The target was an NADPH-dependent FMN reductase from Pseudomonadota, and the binder was a nanobody (VHH). The site covered a stretch of strand and the helices and loops around it, where charged and hydrophobic side chains lay close together.

Target sequence: MSLSVFALNCTLKPSPNDSSCELLLRQALGAFAERGAYGELLRAVDFNIKPGVSSDEGDGDDWPLLRSKILAADIFLLGTPIWLGHPSSVCQRVLERLDALLGETDDVGRMLSYGTVAGVAVVGNEDGAHHVSAQIFQGLNDLAFRWRPTP

Starting nanobody: EVQLVESGGGLVQPGRSLTLSCAASGFITYADAMGWYRQAPGKQRELVALIVGIRTYYADSVKGRFTISRDNAKNSIYLQMNSLRPEDTALYYCAKRRYFSNPDDLDDVDYWGQGTQVTVSS

Folding the sequences together gives this model.
């Protein structure tokens, strides 16, 4: 079976506008494709992601669709531009919605994120990229995502 | 496997309206990028309209005249074409895209329908 990759671009720019973060994520997806992993990419701003820390915030919340894509993937890539040394507000919203995974487990007591390896792609200056990458990695690790550099 | 079937094409006079439908077999969701493309005789296939999540996008040539919509319960998308012109004559294709950027890049289309003909003439 081939591995699956799901990339979520947290740019502020709605589709189909250009995004430097998308270019970086597509390069990463291309590298996975060369190793036989099938990838897809969505932009978070193309969906209505309500604020909240639960897995479903009710009517009109598109987060459950994105959450299901994240958990179904073998590899999850979270991409964000940098503003003033921080991830985008869209990325922060996604991280807040991912918080609900702390309270969710499968039939054998493992966190639902257990089977998914997470990665981060950051677009910005080098110093900002290191800081933002570390913040996101710490959050993903706290949610029990696993890090692998290649499949 | 997704299979896309277009309908609703026909011969109409300039200034009139048509609604195209695209029914999908297999599962499509609100998260899937879907669109309409068209190809006039002797020309390259071009984007008409795209829908993904809460976003729609239109080619400049059809803005204000065409409207794309989605009904996920019926597993379908639609193209409402108003104020039709002879230059809208083409074979219209339904499409599902893998990547949601660069809508003019046809290499990102995963599935094409077989097309429905729209002919606008007096």
């Amino acid at each position: 079976m081939s591995l699956s990759v799901f990339a979520l671009n947290c740019t502020l720019k709605p589709s189909p506008n250009d995004s430097s973060c998308e270019l970086l994520l597509r390069q990463a997806l291309g590298a996975f494709a060369e190793r036989g992993a099938y990838g897809e990419l969505l932009r978070a701003v193309d969906f209505n992601i309500k604020p909240g820390v639960s897995s479903d915030e009710g009517d009109g919340d598109d987060w459950p669709l994105l959450r299901s894509k994240i958990l179904a993937a073998d590899i999850f890539l979270l991409g964000t531009p940098i503003w003033l040394g921080h991830p985008s507000s869209v990325c922060q919203r996604v991280l807040e919605r991912l918080d609900a995974l702390l309270g969710e487990t499968d039939d054998v007591g493992r966190m639902l994120s257990y089977g998914t390896v997470a990665g981060v792609a950051v677009v910005g200056n080098e110093d900002g990229a290191h800081h933002v990458s570390a913040q996101i990695f710490q959050g993903l690790n706290d949610l029990a995502f696993r890090w692998r550099p290649t499949p | 496997e997704v299979q896309l079937v277009e309908s609703g094409g026909g011969l109409v006079q300039p200034g009139r309206s048509l609604t195209l439908s695209c029914a999908a077999s297999g599962f499509i969701t609100y998260a899937d990028a879907m669109g309409w493309y068209r190809q006039a005789p002797g020309k390259q296939r071009e984007l008409v309209a795209l829908i993904v999540g809460i976003r729609t996008y239109y080619a400049d040539s059809v803005k204000g005249r065409f409207t794309i919509s989605r009904d996920n319960a019926k597993n379908s998308i639609y193209l409402q074409m108003n104020s039709l012109r002879p230059e809208d004559t083409a074979l219209y294709y339904c499409a599902k895209r893998r990547y949601f950027s660069n809508p003019d890049d046809l290499d990102d289309v995963d599935y094409w329908g077989q097309g429905t003909q729209v002919t606008v003439s007096s």

Every structure and binding outcome described here was predicted by computation, and none was measured. Residues are numbered sequentially along each chain, without an antibody numbering scheme.

At the start, the binder's CDR1 loop lay against target Phe47 and the helix bearing Asp62, Leu65 and Lys69. CDR2 gathered around target Asp46 and reached Pro14 and Pro16, while CDR3 met the helical residues Glu22, Arg26 and Leu29 and the strand residues Tyr38 and Leu41. Each trial edited the parent sequence, meaning the best design so far, and was compared with it.

Trial 1 made G53Y in CDR2, where the glycine had only grazed target Asp46 and Phe47. Predicted binding was far weaker, and the variant could not be placed reliably on the target. There was probably no room for an aromatic ring so close to that surface.

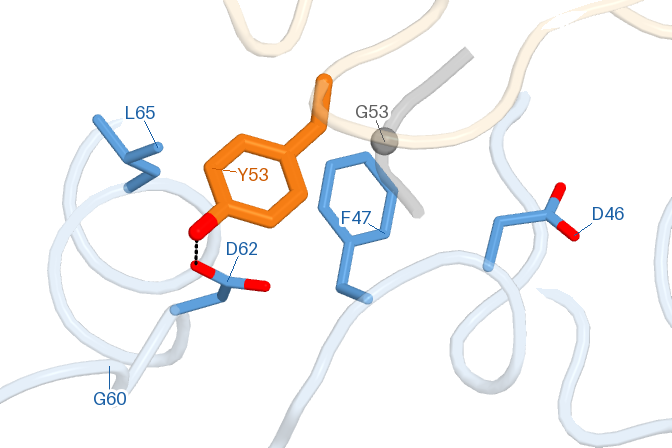
G53Y near target Asp46, Phe47 and Asp62, with the old residue in gray, the new side chain in orange and target residues in blue. Here and below, any dashes link polar atoms that lie close in one sampled model; the text follows the consensus of the predictions, so the two can differ.

Trial 2 made V52Y+R55F in CDR2. Val52 had rested on target Asp46, while Arg55 had touched Pro14, formed a salt bridge with Asp46 and hydrogen-bonded to the Val45 backbone. The result was a large predicted loss, with no dependable binding geometry. Phenylalanine cannot supply arginine's polar bonds, and tyrosine may have crowded the site, but either edit could have been responsible.

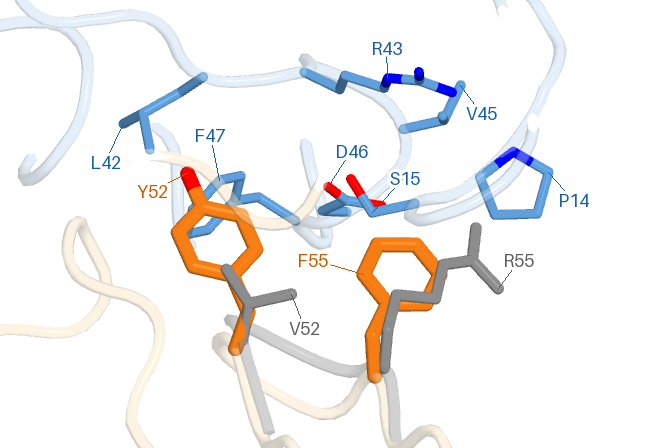
V52Y+R55F laid onto the parent's pose, beside target Pro14, Val45, Asp46 and Phe47.

Trial 3, Y57F, removed the hydroxyl from a CDR2 tyrosine that lay against target Pro16. Predicted binding was essentially unchanged, and the parent sequence stayed. Phe57 kept the proline contact, which suggests that the hydroxyl had contributed little.

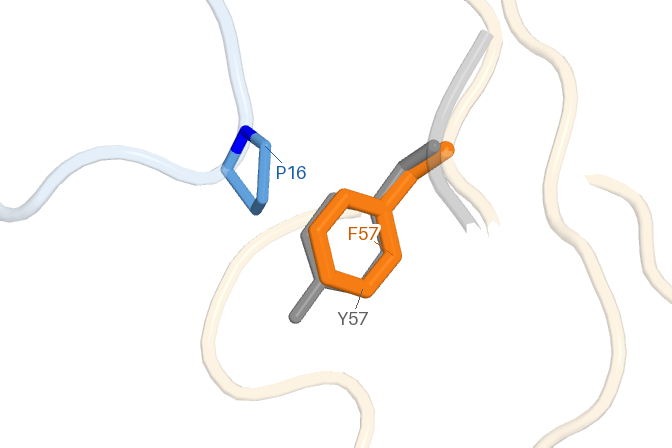
Y57F beside target Pro16.

Trial 4 made F100Y+S101R in CDR3. Phe100 had brushed target Ser15 and Pro16, and Ser101 had hydrogen-bonded to Glu22 and Arg26. The pair was computed to be strongly unfavorable, and no trustworthy complex emerged. The new arginine may have been repelled by target Arg26, although the added hydroxyl at position 100 could also have mattered.

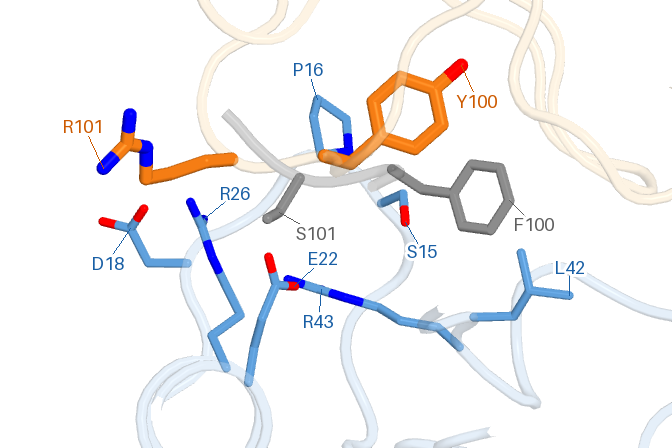
F100Y+S101R with target Ser15, Pro16, Glu22 and Arg26.

Trial 5, G53S, returned to the glycine at the edge of target Asp46 and Phe47. The edit was computed to be neutral and was not kept. Ser53 hydrogen-bonded to the Asp46 backbone and touched Phe47, and new polar contacts appeared in CDR1 and CDR3. However, binder Ile54 lost its backbone bond to Asp46, and binder Pro103 left Pro16. A small side chain apparently fitted where tyrosine had not, with gains and losses roughly cancelling.

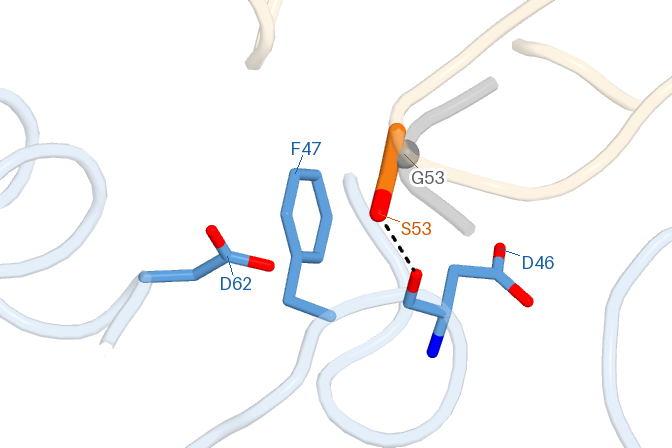
G53S with target Asp46, Phe47 and Asp62.

Trial 6 made Y30M+A31W in CDR1. Tyr30 had lain against target Phe47, Asp62 and Leu65, and Ala31 against Phe47 and Lys69. There was no clear predicted gain or loss, so neither edit was retained. Met30 made no lasting contact, whereas Trp31 covered Phe47 and Leu65, perhaps standing in for the missing tyrosine ring. Binder Asp32 also paired with Lys69, while CDR3 lost contact with target Tyr38 and Leu29.

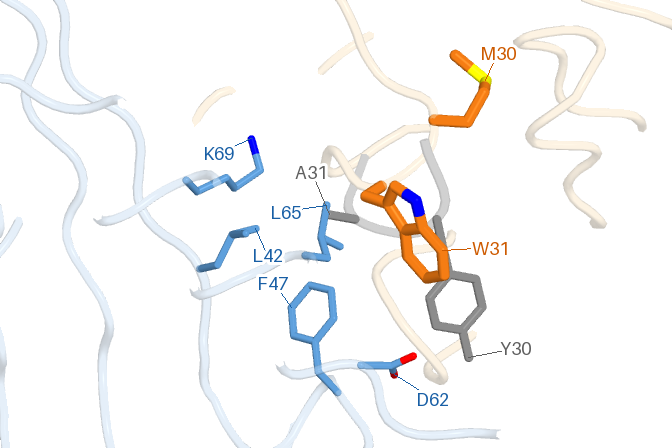
Y30M+A31W among target Phe47, Asp62, Leu65 and Lys69.

Trial 7 made Y99D+F100W in CDR3, where Tyr99 had nestled against target Arg26, Leu29 and Leu41 and Phe100 had skimmed Ser15 and Pro16. Predicted binding was weaker, and the binder's placement became uncertain. Putting a carboxylate beside the leucines was a plausible cost, since charged groups give up water reluctantly, but its effect could not be separated from the tryptophan's.

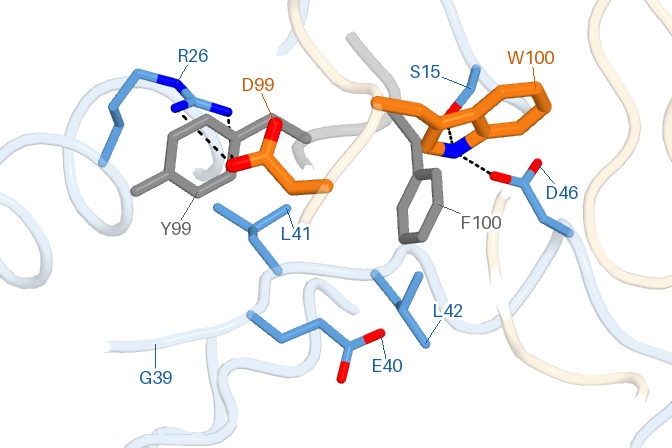
Y99D+F100W with target Ser15, Arg26, Glu40 and Leu41.

Trial 8 made A31L+I54R. In CDR1, Ala31 had touched target Phe47 and Lys69; in CDR2, Ile54 had leaned on Asp46 and bonded to it backbone to backbone. Predicted binding stayed level, and the parent sequence stood. Leu31 extended to target Leu42 and Leu65, and Arg54 kept the backbone bond while reaching Phe47 and hydrogen-bonding to Asn48. These additions may have been offset by the loss of binder Arg55's salt bridge to Asp46 and of some CDR3 packing.

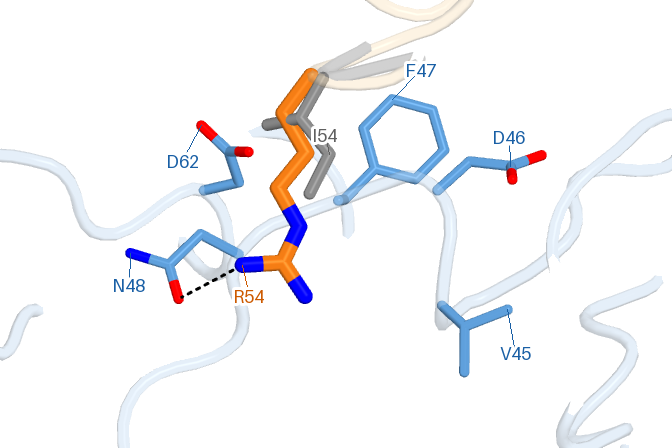
I54R beside target Asp46, Phe47 and Asn48.

Trial 9, N102P, changed a CDR3 asparagine in marginal contact with target Arg26. The computed effect was negligible, and the edit was set aside. Proline was just as peripheral, while neighboring binder Ser101 lost its hydrogen bond to Glu22 and gained a backbone bond to Arg26. The loop seemed to tolerate a more rigid residue without profiting from it.

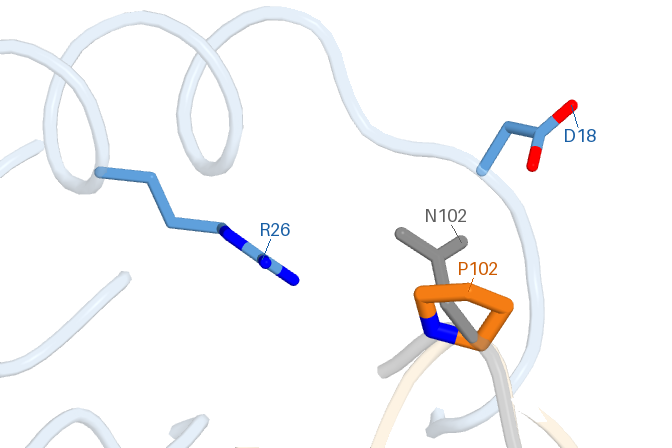
N102P near target Asp18 and Arg26.

Trial 10, A33I, enlarged a CDR1 alanine that had no consistent contact with the target. Predicted binding was stronger, and this variant became the parent sequence. Ile33 reached Leu42 on the target strand, probably filling a hydrophobic gap that a methyl group could not span. Binder Asp32 and Lys96 also formed salt bridges with target Lys69 and Glu40, respectively, and binder Arg98 settled against Glu40, although Pro103 left target Pro16.

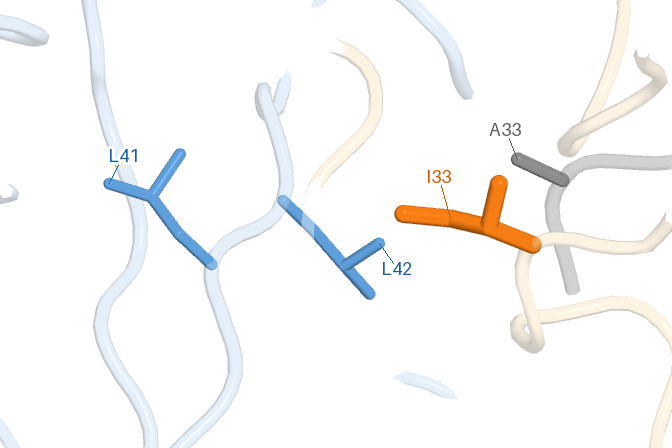
A33I beside target Leu41 and Leu42.

Trial 11 made T29S+Y30R in CDR1. In the new parent, Thr29 had touched target Leu65, and Tyr30 had touched Asp62 and Leu65. The pair gave a predicted gain and was carried forward. Both new residues stayed on Leu65, and Arg30 added a salt bridge with Asp62, though the bridge from binder Lys96 to Glu40 lapsed. Arginine likely suited this helix because its hydrocarbon stem could lie on the leucine while its tip met the acid, but it was not tested apart from Ser29.

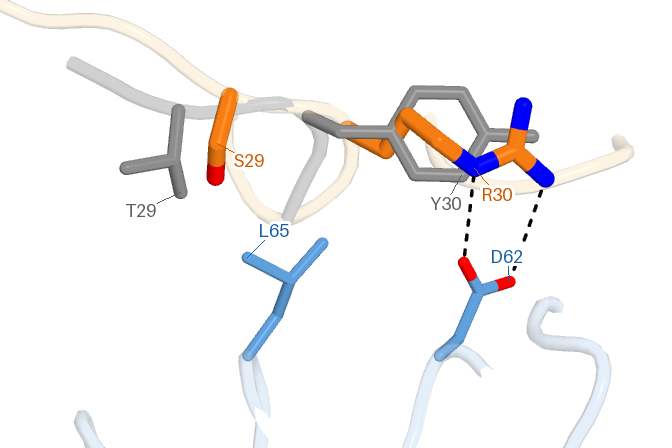
T29S+Y30R with target Asp62 and Leu65.

Trial 12 made R55L+D108E. Arg55 in CDR2 had engaged target Pro14, the Val45 backbone and the charge of Asp46, and Asp108 in CDR3 had paired with Arg26. Predicted binding was about the same, and the edits were dropped. Glu108 preserved the salt bridge, while Leu55 lay against Pro14, Ser15 and Asp46 without polar bonds. Arginine's charge therefore appeared dispensable here, with nonpolar packing perhaps making up the difference.

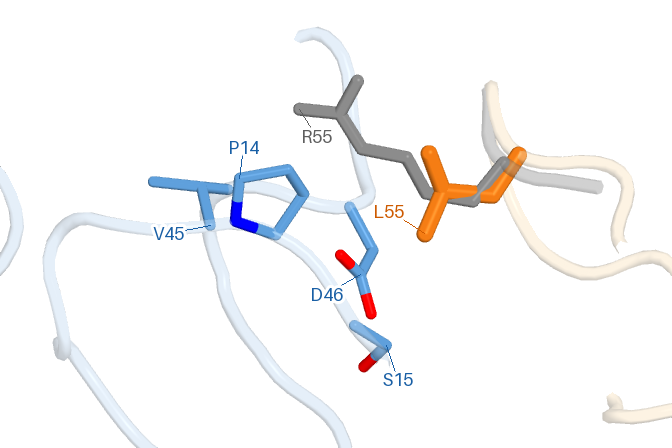
R55L among target Pro14, Ser15, Val45 and Asp46.

Trial 13 made S101W+N102D in CDR3. Ser101 had hydrogen-bonded to target Glu22 and Arg26, and Asn102 had scarcely reached Arg26. The combination was computed to be favorable and entered the parent sequence. Trp101 spread across target Glu22, Arg26 and Leu41, and Asp102 took over the Arg26 salt bridge from binder Asp108. Binder Tyr99 left Arg26 and bonded to the Gly39 backbone, and binder Lys96 regained Glu40. A broad ring between helix and strand, with an acid next to it, plausibly matched this patch better than serine's hydrogen bonds, though the share of each edit was unknown.

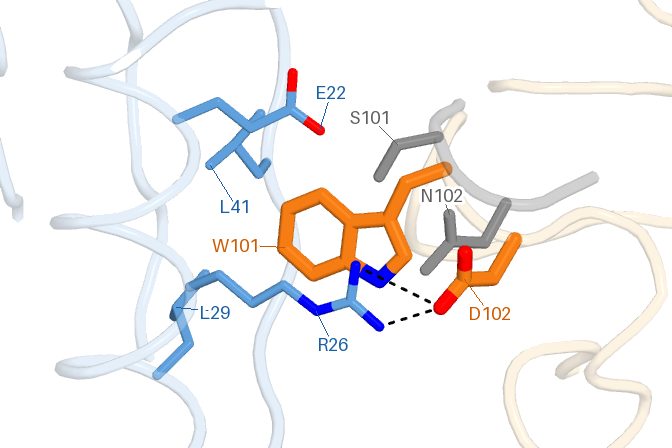
S101W+N102D with target Glu22, Arg26, Leu29 and Leu41.

Trial 14, A31Y, replaced the CDR1 alanine that now sat among target Phe47, Leu65 and Lys69. A large predicted loss followed. Tyr31 touched Phe47 and Leu65 but not Lys69, and binder Ser29 and Ile54 lost their packing against Leu65 and Asp46, respectively. These modest shifts did not fully explain the loss. Nor did bulk alone, since tryptophan and leucine had been tolerated here in paired edits; the intervening changes to CDR1 may have left less freedom to accommodate a ring.

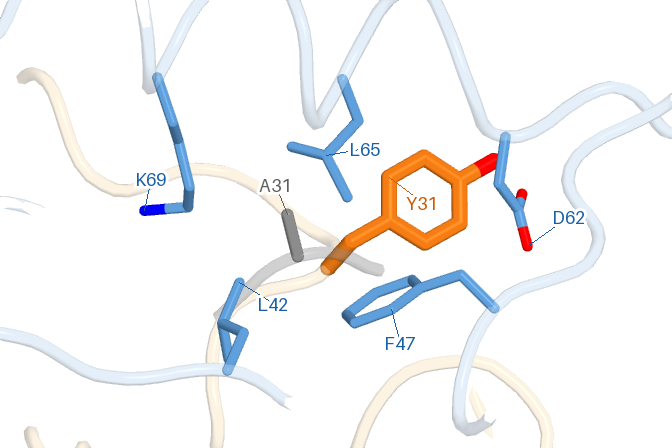
A31Y among target Phe47, Leu65 and Lys69.

Trial 15 made I33M+G53V. Ile33 in CDR1 had rested on target Leu42, and Gly53 in CDR2 still lay lightly against Asp46 and Phe47. Predicted binding was much weaker, with no reliable arrangement of the complex. Branched valine may have crowded position 53, consistent with the results for tyrosine and serine, although methionine could also have fitted Leu42 less well.

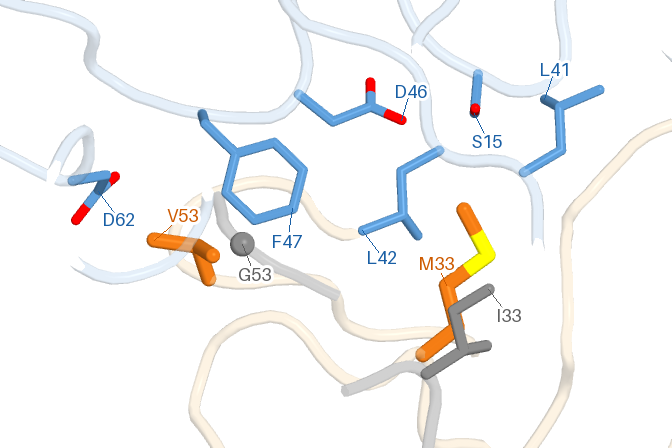
I33M+G53V with target Leu42, Asp46 and Phe47.

Trial 16 made Y57Q+W101Y. Tyr57 in CDR2 had covered target Pro16, and Trp101 in CDR3 had spanned Glu22, Arg26 and Leu41. The pair was computed to be unfavorable. Gln57 still touched Pro16, but Tyr101 made only a backbone hydrogen bond to Arg26, and binder Tyr99 shifted from Gly39 back to Arg26. Losing tryptophan's broad surface was a likely cause, though losing the ring at position 57 may have contributed.

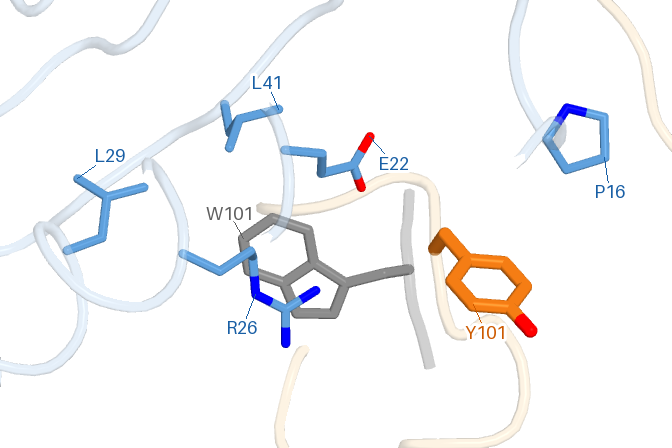
W101Y near target Glu22, Arg26 and Leu41.

Trial 17 made R98N+F100M in CDR3. Arg98 had run along target Tyr38, Gly39 and Glu40 and shared a backbone hydrogen bond with Leu41, while Phe100 now lay on Ser15 and Pro16. The outcome was a predicted loss. Asn98 kept the backbone bond and hydrogen-bonded to Tyr38 but covered less of the strand, and Met100 touched only Ser15. Binder Trp101 also lost its packing against Arg26 and Leu41, and binder Asp102 its salt bridge, suggesting that one or both replaced residues had helped position the loop.

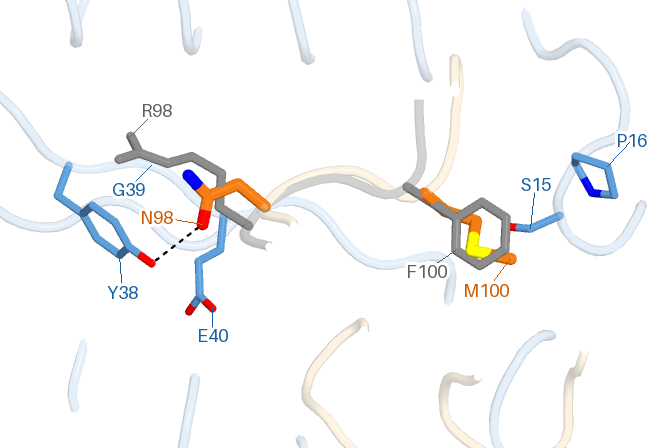
R98N+F100M with target Ser15, Pro16, Tyr38, Gly39 and Glu40.

Trial 18, V52T, exchanged a methyl for a hydroxyl on a CDR2 valine that now pressed against target Phe47. Predicted binding was weaker. Thr52 made only glancing contact with Leu42, Asp46 and Phe47, while binder Ala31 lost Phe47 and binder Tyr99 lost Gly39. Because valine and threonine are nearly the same shape, polarity beside a hydrophobic patch was the probable cost.

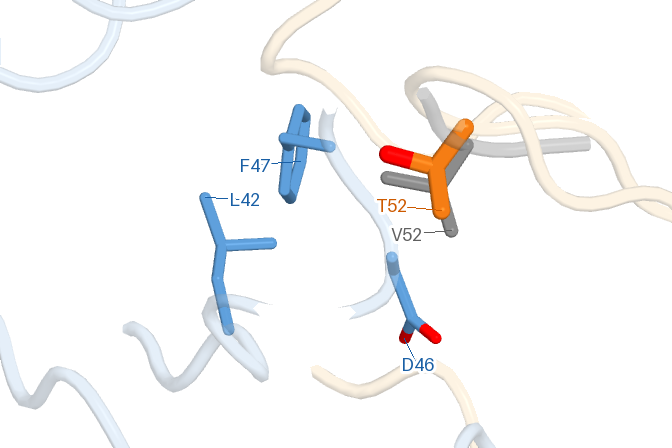
V52T near target Leu42, Asp46 and Phe47.

The best design overall was the parent sequence established in trial 13, carrying T29S+Y30R+A33I+S101W+N102D. Its predicted binding was far stronger than that of the starting nanobody, and its interface was modelled with confidence.

Final sequence: EVQLVESGGGLVQPGRSLTLSCAASGFISRADIMGWYRQAPGKQRELVALIVGIRTYYADSVKGRFTISRDNAKNSIYLQMNSLRPEDTALYYCAKRRYFWDPDDLDDVDYWGQGTQVTVSS

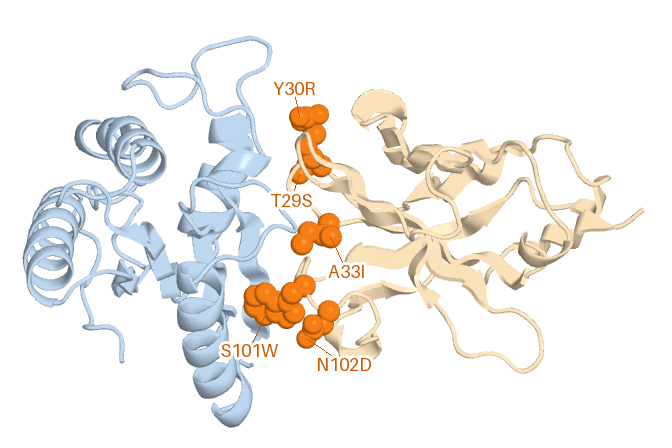
The whole final complex, with the target in pale blue, the binder in pale orange and the side chains that differ from the start as orange spheres.

Taken together, the predictions favored nonpolar contact with target Leu42 and Phe47, flanked by matched charges. On the binder, that meant isoleucine at 33, valine at 52 and a compact alanine at 31, with Arg30, Asp32 and Lys96 facing target Asp62, Lys69 and Glu40, respectively. In CDR3, they favored tryptophan at 101 together with an acid at 102 against target Arg26, long Arg98 and aromatic Tyr99 along the strand, and Phe100 over target Ser15 and Pro16. Binder positions 54 and 98 supplied backbone hydrogen bonds that survived side-chain changes, while 55 accepted leucine and 57 phenylalanine.

The clearest things to avoid, according to the predictions, were tyrosine at binder position 53, where only glycine and serine were tolerated, tyrosine at 31 in the final CDR1, and polar threonine at 52. Paired edits gave less direct warnings against aromatic rings at both 52 and 55, an acid at 99, arginine or tyrosine at 101, and smaller side chains at 98 and 100.